The target is a PepSY domain-containing protein from Alphaproteobacteria.

Target sequence: MKVFATALLLFFAATGLASANCLSQAEARAVVASGQAQPLGAVAGQAGGEIIKAQLCRQGGGYVYVLSVLKNGQVTNVTVNANR

Starting minibinder sequence: SRAEDLVDFLEFLMDEFAEGQMSVDEFLRRFRRALRRLRRRGLVSEEEARAIIERVRAEARGGRPPGPRIYRRIMILRQRARKFRPSNAMLAQ

Predicted starting complex, target first:
């Protein structure tokens, strides 16, 4: 029985050249834990409303949070600086 | 969907609190708000939401990160959110 072929197929997804600028939750956690970006709690006051979604995204040589914010029954995106 | 986004945000808050990146009070305030939004959308009953909040508060005030029972509740809420339709929200009123 040959078991090594199945493991190789799982790595092809990691080599995809996606054009997304935003990190997964696991990637964001690692970036914040390493001190490369501020945690959400440090910048959340800039949202101007109730945060209902947060994504850490790369922008230039640094990071931002793109926040979905509920205010007055409307959801808008608010971008806040996440650089140290 | 917005329901899925809210469930993902609950997990985001739990992870950030478990990593020591959020105070107990800020975590509980934001977690309660997001869970209330899920209740208003019909994904969780008032009784179920109260039970989740009571357990989350007890663990957080005891200096513990969210435990596996809370993560299991999030998984259940995520399954509900994947099947959520606006017509189902009408039945929860």
């Amino acid at each position: 029985m040959k078991v090594f072929a199945t493991a190789l197929l799982l790595f092809f997804a990691a080599t995809g050249l996606a054009s997304a600028n935003c990190l997964s939750q696991a990637e964001a956690r690692a970036v914040v834990a390493s001190g490369q970006a501020q945690p959400l709690g440090a910048v959340a006051g800039q949202a101007g409303g109730e945060i209902i979604k947060a994504q850490l995204c790369r922008q230039g040589g640094g990071y931002v949070y793109v926040l979905s914010v509920l205010k007055n029954g409307q959801v808008t995106n608010v971008t806040v600086n996440a650089n140290r | 969907s917005r329901a899925e986004d809210l469930v993902d945000f609950l997990e985001f808050l739990m992870d950030e609190f478990a990593e020591g990146q959020m105070s107990v009070d800020e975590f509980l305030r934001r977690f309660r708000r997001a869970l209330r939004r899920l209740r208003r959308r019909g994904l969780v009953s008032e009784e179920e939401a109260r039970a989740i909040i009571e357990r989350v508060r007890a663990e957080a005030r005891g200096g513990r990160p969210p435990g596996p029972r809370i993560y299991r509740r999030i998984m259940i809420l995520r399954q509900r959110a994947r099947k959520f339709r606006p017509s189902n929200a009408m039945l929860a009123q």

All structures and outcomes here are computed predictions, and none has been confirmed by experiment.

Would replacing the starting design with the F9->I variant improve predicted binding, given that F9, in the binder's first helix, rests against target I51, I52 and K53?

No, it is a large setback, and the start remains the working design. The variant has no reliable placement on the target. A short, branched isoleucine probably cannot cover the surface that the flat ring does.

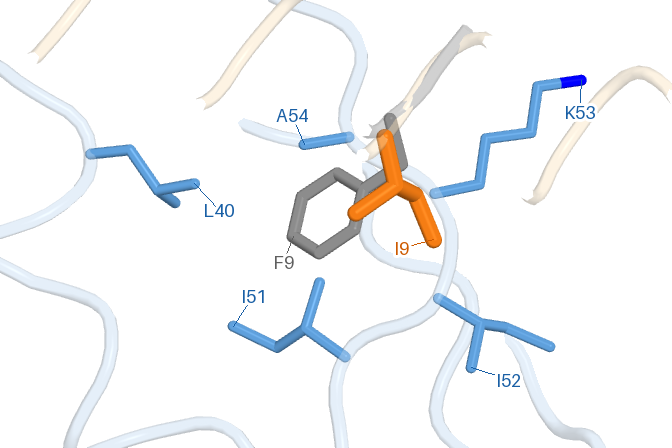
F9->I is overlaid on the earlier pose near target I51, I52 and K53, with the old side chain gray, the new one orange and target residues blue. Here and below, any dashes link polar atoms that lie close in one sampled model; some don't hold up in repeat predictions, and the text doesn't count them.

Is F9->Y, which adds a hydroxyl to that ring beside target I51, I52 and K53, expected to keep, gain or lose binding?

It is expected to gain a great deal, and Y9 enters the working design. The tyrosine keeps I51 and I52 and touches A54 in place of K53. It may sit more snugly on this largely nonpolar strand, though no hydrogen bond appears that would explain the hydroxyl's benefit.

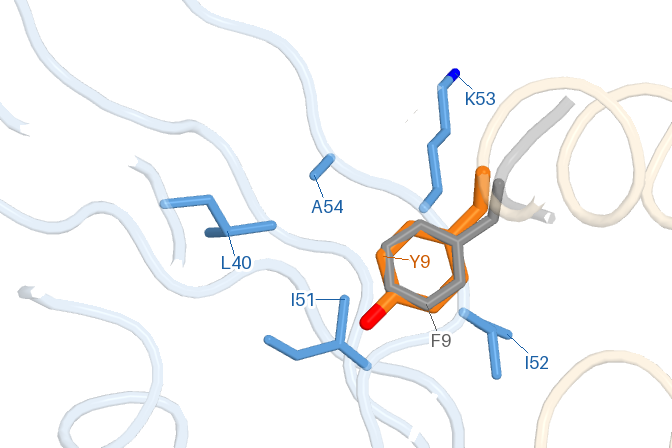
F9->Y is shown with target L40, I51, I52, K53 and A54.

Would D8->F make a stronger or a weaker candidate, when D8 in the binder's first helix shares a backbone hydrogen bond with target Q25?

Much weaker, the prediction says, and D8 stays. No dependable bound arrangement emerges. A backbone bond could in principle survive a replacement, so the trouble may lie in the ring's bulk or the lost negative charge.

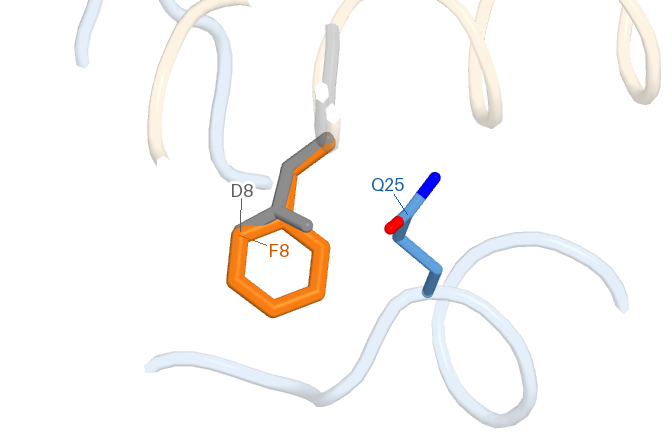
D8->F is overlaid on the earlier pose beside target Q25.

Does D15->A enhance predicted affinity over the working design, where this first-helix aspartate lies against target R29 and forms a salt bridge with it?

Yes, predicted affinity is enhanced, and A15 is carried forward. The alanine still touches R29, without the salt bridge. An exposed charge pair often earns little in water, and alanine favors a helix more than aspartate does, which may outweigh the loss.

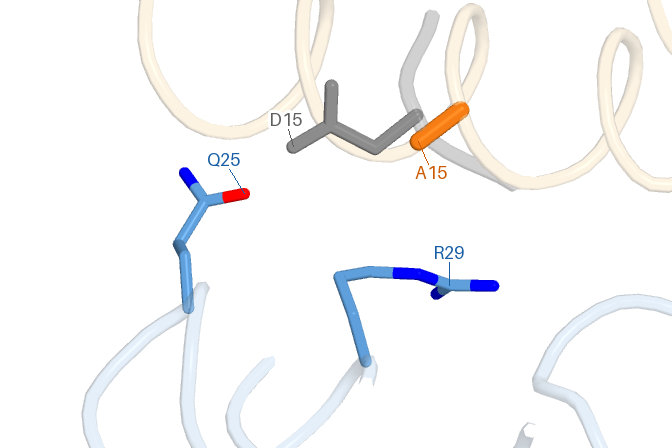
D15->A is shown with target Q25 and R29.

If the binder carried Q21->R, in the loop after its first helix where glutamine leans on target P39, would its modelled binding get stronger?

No, modelled binding weakens sharply, and the replacement is dropped. The binder can no longer be placed with confidence. A long, charged side chain may be a poor match for the nonpolar patch around target V32 and P39, especially with the target's R29 nearby.

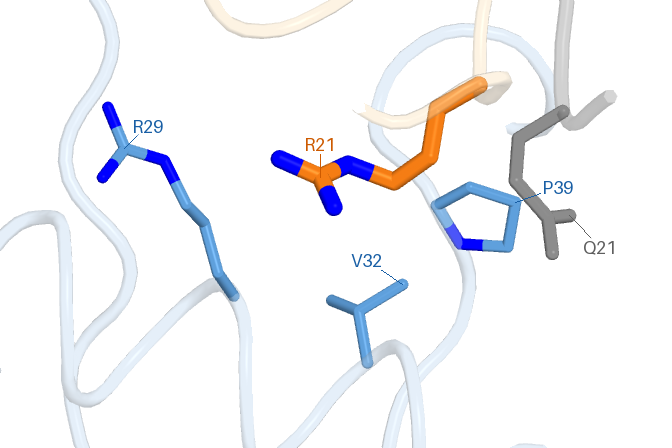
Q21->R is shown with target R29, V32 and P39.

Are Y9->L and R55->K together harmful or helpful to the complex, given that binder Y9 covers target I51, I52 and A54, while R55 in the binder's third helix has no consistent partner on the target?

They are predicted to be very harmful, and neither is kept. L9 reaches only I52, and K55 likewise makes no lasting contact. Binder F12 also loses target Q25, and binder A15 loses target R29. The missing ring is the likelier cause, but this round does not separate the two replacements.

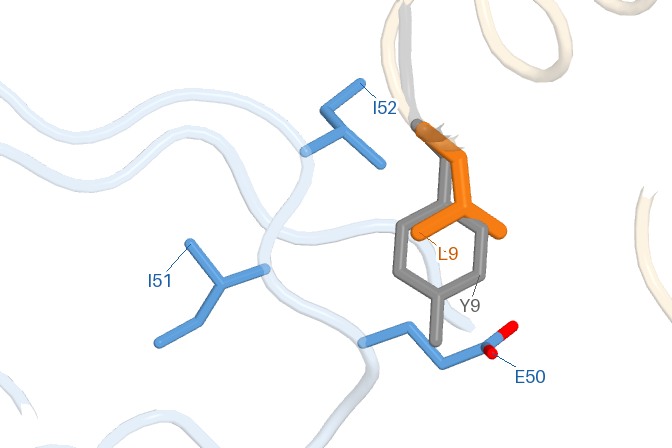
Y9->L is shown near target E50, I51 and I52, with the old binder overlaid on the new pose.

Would the E16->T variant improve on the working design, whose first-helix E16 sits against target P39 and L40 and hydrogen-bonds to the backbone of L40 and G41?

No, the prediction is a major setback, so E16 remains. The variant finds no trustworthy position on the target. Threonine can form hydrogen bonds, but it is probably too short to reach the backbone groups that glutamate does.

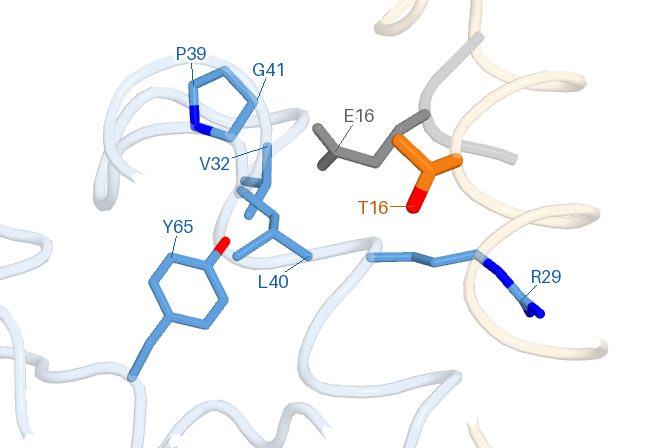
E16->T is shown with target residues including P39, L40 and G41.

Should E16->M be expected to keep, gain or lose binding, as it replaces the same glutamate against target P39, L40 and G41?

It is expected to lose heavily and is set aside. Again the complex has no convincing arrangement. Methionine has roughly the reach of glutamate but lacks its carboxylate, which suggests that length is not enough and that the target backbone needs a good hydrogen-bond acceptor.

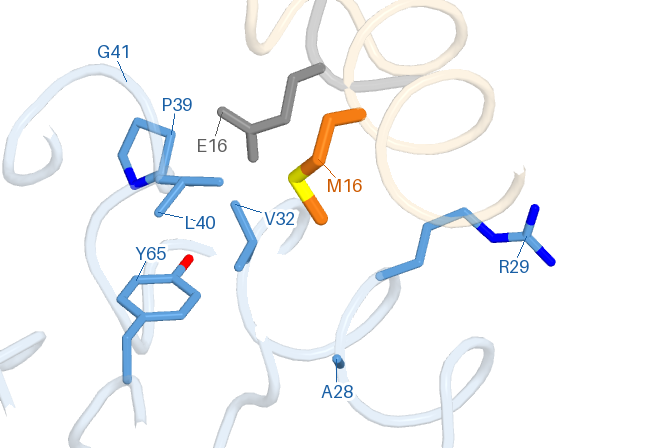
E16->M is shown with target residues including P39, L40, G41 and Y65.

Would Y9->F with E16->L be a stronger or a weaker candidate, changing both the ring on target I51, I52 and A54 and the glutamate bonded to target L40 and G41?

Far weaker, by the prediction, and the working design stands. The placement is too uncertain to assign contacts. Phenylalanine has already fared worse than tyrosine here, and a leucine side chain cannot accept hydrogen bonds, so both replacements plausibly contribute.

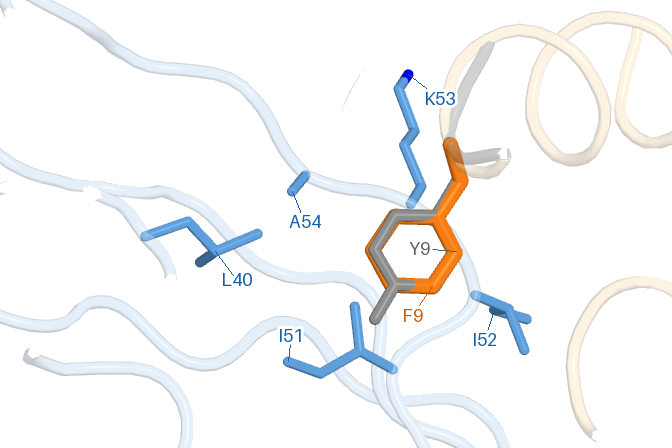
Y9->F is overlaid on the earlier pose near target I51, I52 and A54.

Does Q21->I, at the binder loop residue that touches target P39, give higher computed affinity than the working design?

No, computed affinity is greatly diminished, and the replacement is not kept. No reliable bound position is found. Nonpolar character alone seems insufficient here, and isoleucine's branching next to the backbone may suit the loop poorly.

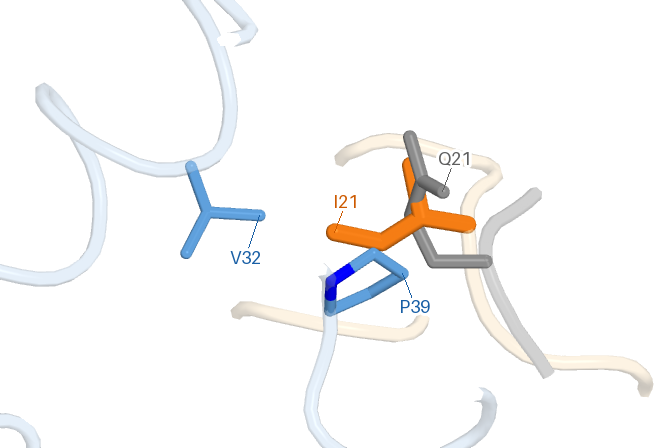
Q21->I is shown with target V32 and P39.

If the binder carried both Y9->L and Q21->R, giving up the tyrosine on target I51, I52 and A54 and the glutamine on target P39, would predicted binding strengthen?

No, it is predicted to weaken greatly, and the pair is discarded. The binder sits differently, with L9 against target E50 and I52 and R21 without a stable partner. Arginine at 21 has already done badly alone, and losing the ring probably adds to the problem.

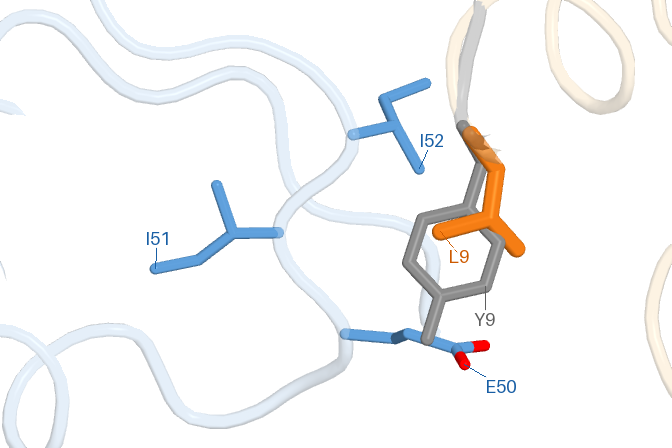
Y9->L appears beside target E50, I51 and I52, with the old binder overlaid on the new pose.

Is the pair A15->Y and Q21->F harmful or helpful to the complex, where binder A15 touches target R29 and binder Q21 touches target P39?

It is predicted to be helpful, and both join the working design. Y15 lies against R29, F21 spans target V32 as well as P39, and binder F12 gains contact with target A54. An aromatic face can pair well with arginine, and a phenyl ring can cover a shallow nonpolar patch. Either could account for the gain, since neither is tested alone.

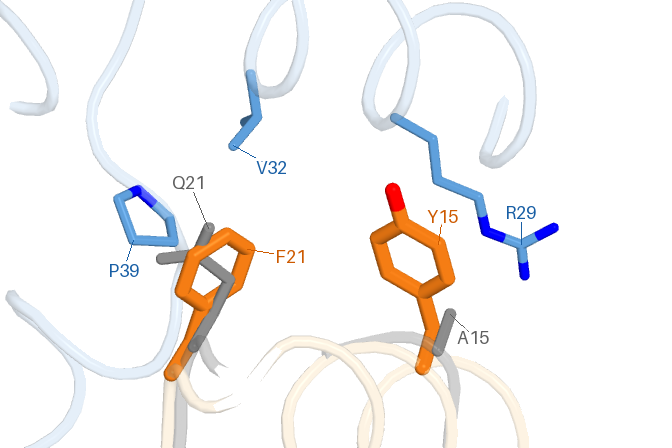
A15->Y and Q21->F are shown with target R29, V32 and P39.

Would switching to Y9->L with F21->R improve the design, when these two binder rings cover target I51, I52 and A54 and target V32 and P39, respectively?

No, it is a severe predicted setback, and both rings stay. The variant cannot be positioned with any certainty. Removing aromatic packing at two separate patches probably leaves too little to seat the binder.

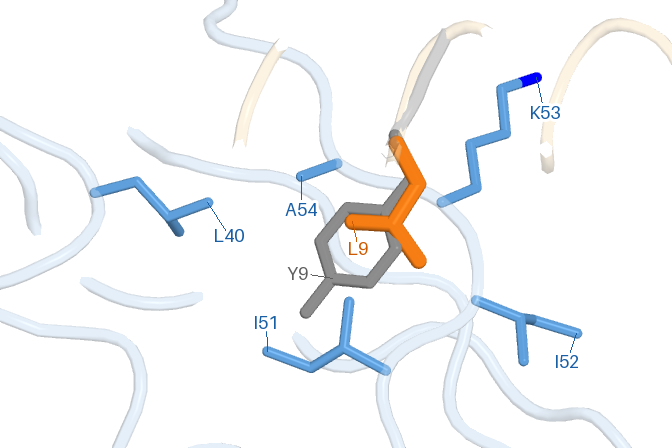
Y9->L is overlaid on the earlier pose near target I51, I52 and A54.

Is Y9->W, which enlarges the binder's ring on target I51, I52 and A54, expected to keep, gain or lose binding?

A large loss is expected, so Y9 is retained. The tryptophan keeps all those neighbors and adds target L40 and K53, so the contacts do not explain the result. Perhaps the larger ring fits only with strain, or the tyrosine hydroxyl matters in a way that is not apparent.

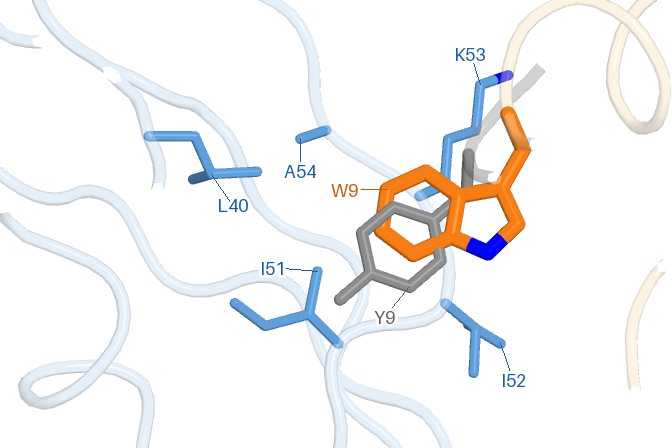
Y9->W is shown with target L40, I51, I52, K53 and A54.

Would Y9->L on its own, at that same site on target I51, I52 and A54, make a stronger or a weaker candidate?

A much weaker one in the prediction, and it is not adopted. The binder shifts, leaving L9 against target E50 and I52. Binder R2 and L6 lose target I52, and binder F12 loses target Q25. Salt bridges form from binder D8, E19 and R33 to target K53, R29 and E50, respectively, but apparently do not compensate. The tyrosine ring seems to hold the surrounding interface in register.

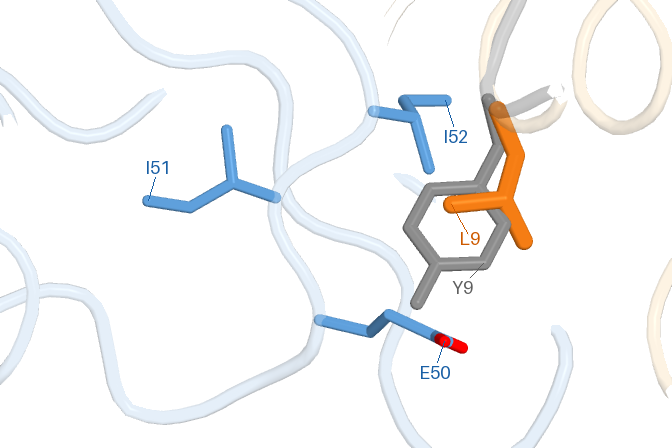
Y9->L is drawn with target E50, I51 and I52, with the old binder overlaid on the new pose.

Do R30->K and R33->K in the binder's second helix enhance modelled affinity, given that R30 only grazes target A44, G45 and I51 while R33 lies against target E50?

No, modelled affinity falls steeply, and both arginines remain. K33 still meets E50, whereas K30 has no persistent contact. The charge is unchanged, so arginine's longer reach or broad guanidinium group probably matters at one or both positions.

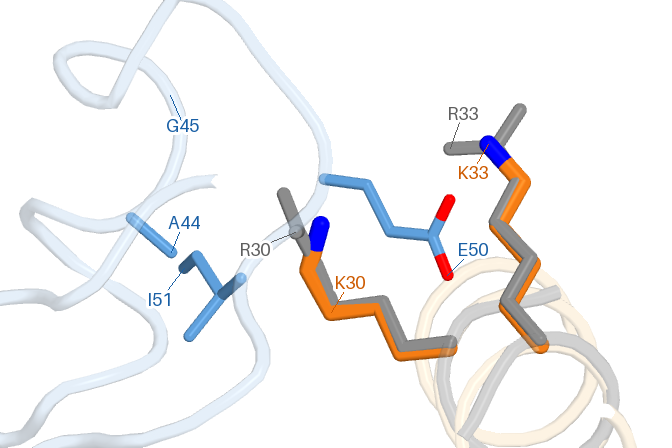
R30->K and R33->K are shown with target A44, G45, E50 and I51.

If the binder carried L6->S, replacing a first-helix leucine that presses on target I52, would computed binding get stronger?

No, computed binding weakens instead, and L6 is kept. The serine only brushes I52. Binder R37 leaves target L70, meets I52 and hydrogen-bonds to the backbone of target I51. A small polar residue probably leaves I52 less well buried, and the rearranged arginine does not seem to make up for it.

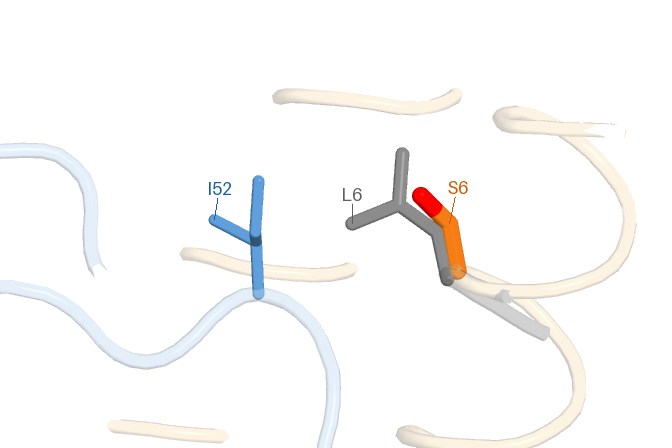
L6->S is shown with target I52.

Is R30->K alone harmful or helpful to the complex, when the binder's arginine makes only light contact with target A44, G45 and I51?

It is predicted to be very harmful, and R30 stays. The lysine just skims A44. This replacement could by itself account for the loss seen with the two lysines, though that does not show R33->K to be harmless. Such faint contacts hardly explain so large an effect, and the arginine may also support the binder's own structure.

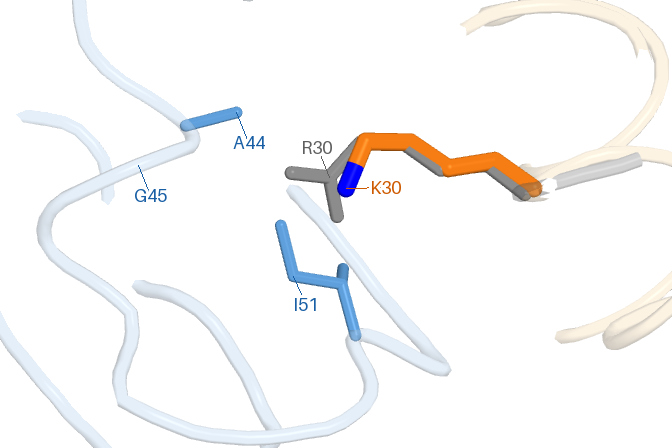
R30->K is shown with target A44, G45 and I51.

Which design comes out best overall?

It is the working design carrying F9->Y, D15->Y (by way of alanine) and Q21->F. It is predicted to bind far better than the start, and its interface is modelled with confidence.

Final sequence: SRAEDLVDYLEFLMYEFAEGFMSVDEFLRRFRRALRRLRRRGLVSEEEARAIIERVRAEARGGRPPGPRIYRRIMILRQRARKFRPSNAMLAQ

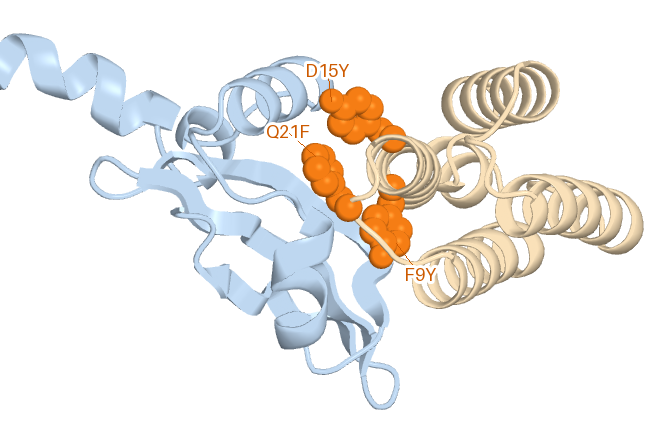
The whole final complex is shown with the target pale blue, the binder pale orange and the side chains that differ from the start as orange spheres.

What does this target want from a binder?

The predictions favor a first helix that lays tyrosine at position 9 on target I51, I52 and A54, with leucine at 6 helping to cover I52. They favor glutamate at 16 to bond with the backbone of target L40 and G41, and keeping aspartate at 8 and arginine at 30. Tyrosine at 15 and phenylalanine at 21 are favored as a pair, facing target R29 and the V32 and P39 patch.

Other modelled contacts are not tested individually. Binder F12 nestles among target Q25, L40, A54 and Y65, while binder R2 and R33 meet target I52 and E50. Salt bridges join binder D5, E11 and R37 to target K53, R29 and E50, respectively.

The predictions disfavor leucine, isoleucine or tryptophan at 9, loss of the carboxylate at 16, arginine or isoleucine at 21, phenylalanine at 8, serine at 6 and lysine at 30. Overall they favor well-fitted rings and hydrogen bonds to the target backbone over simply adding contacts or salt bridges.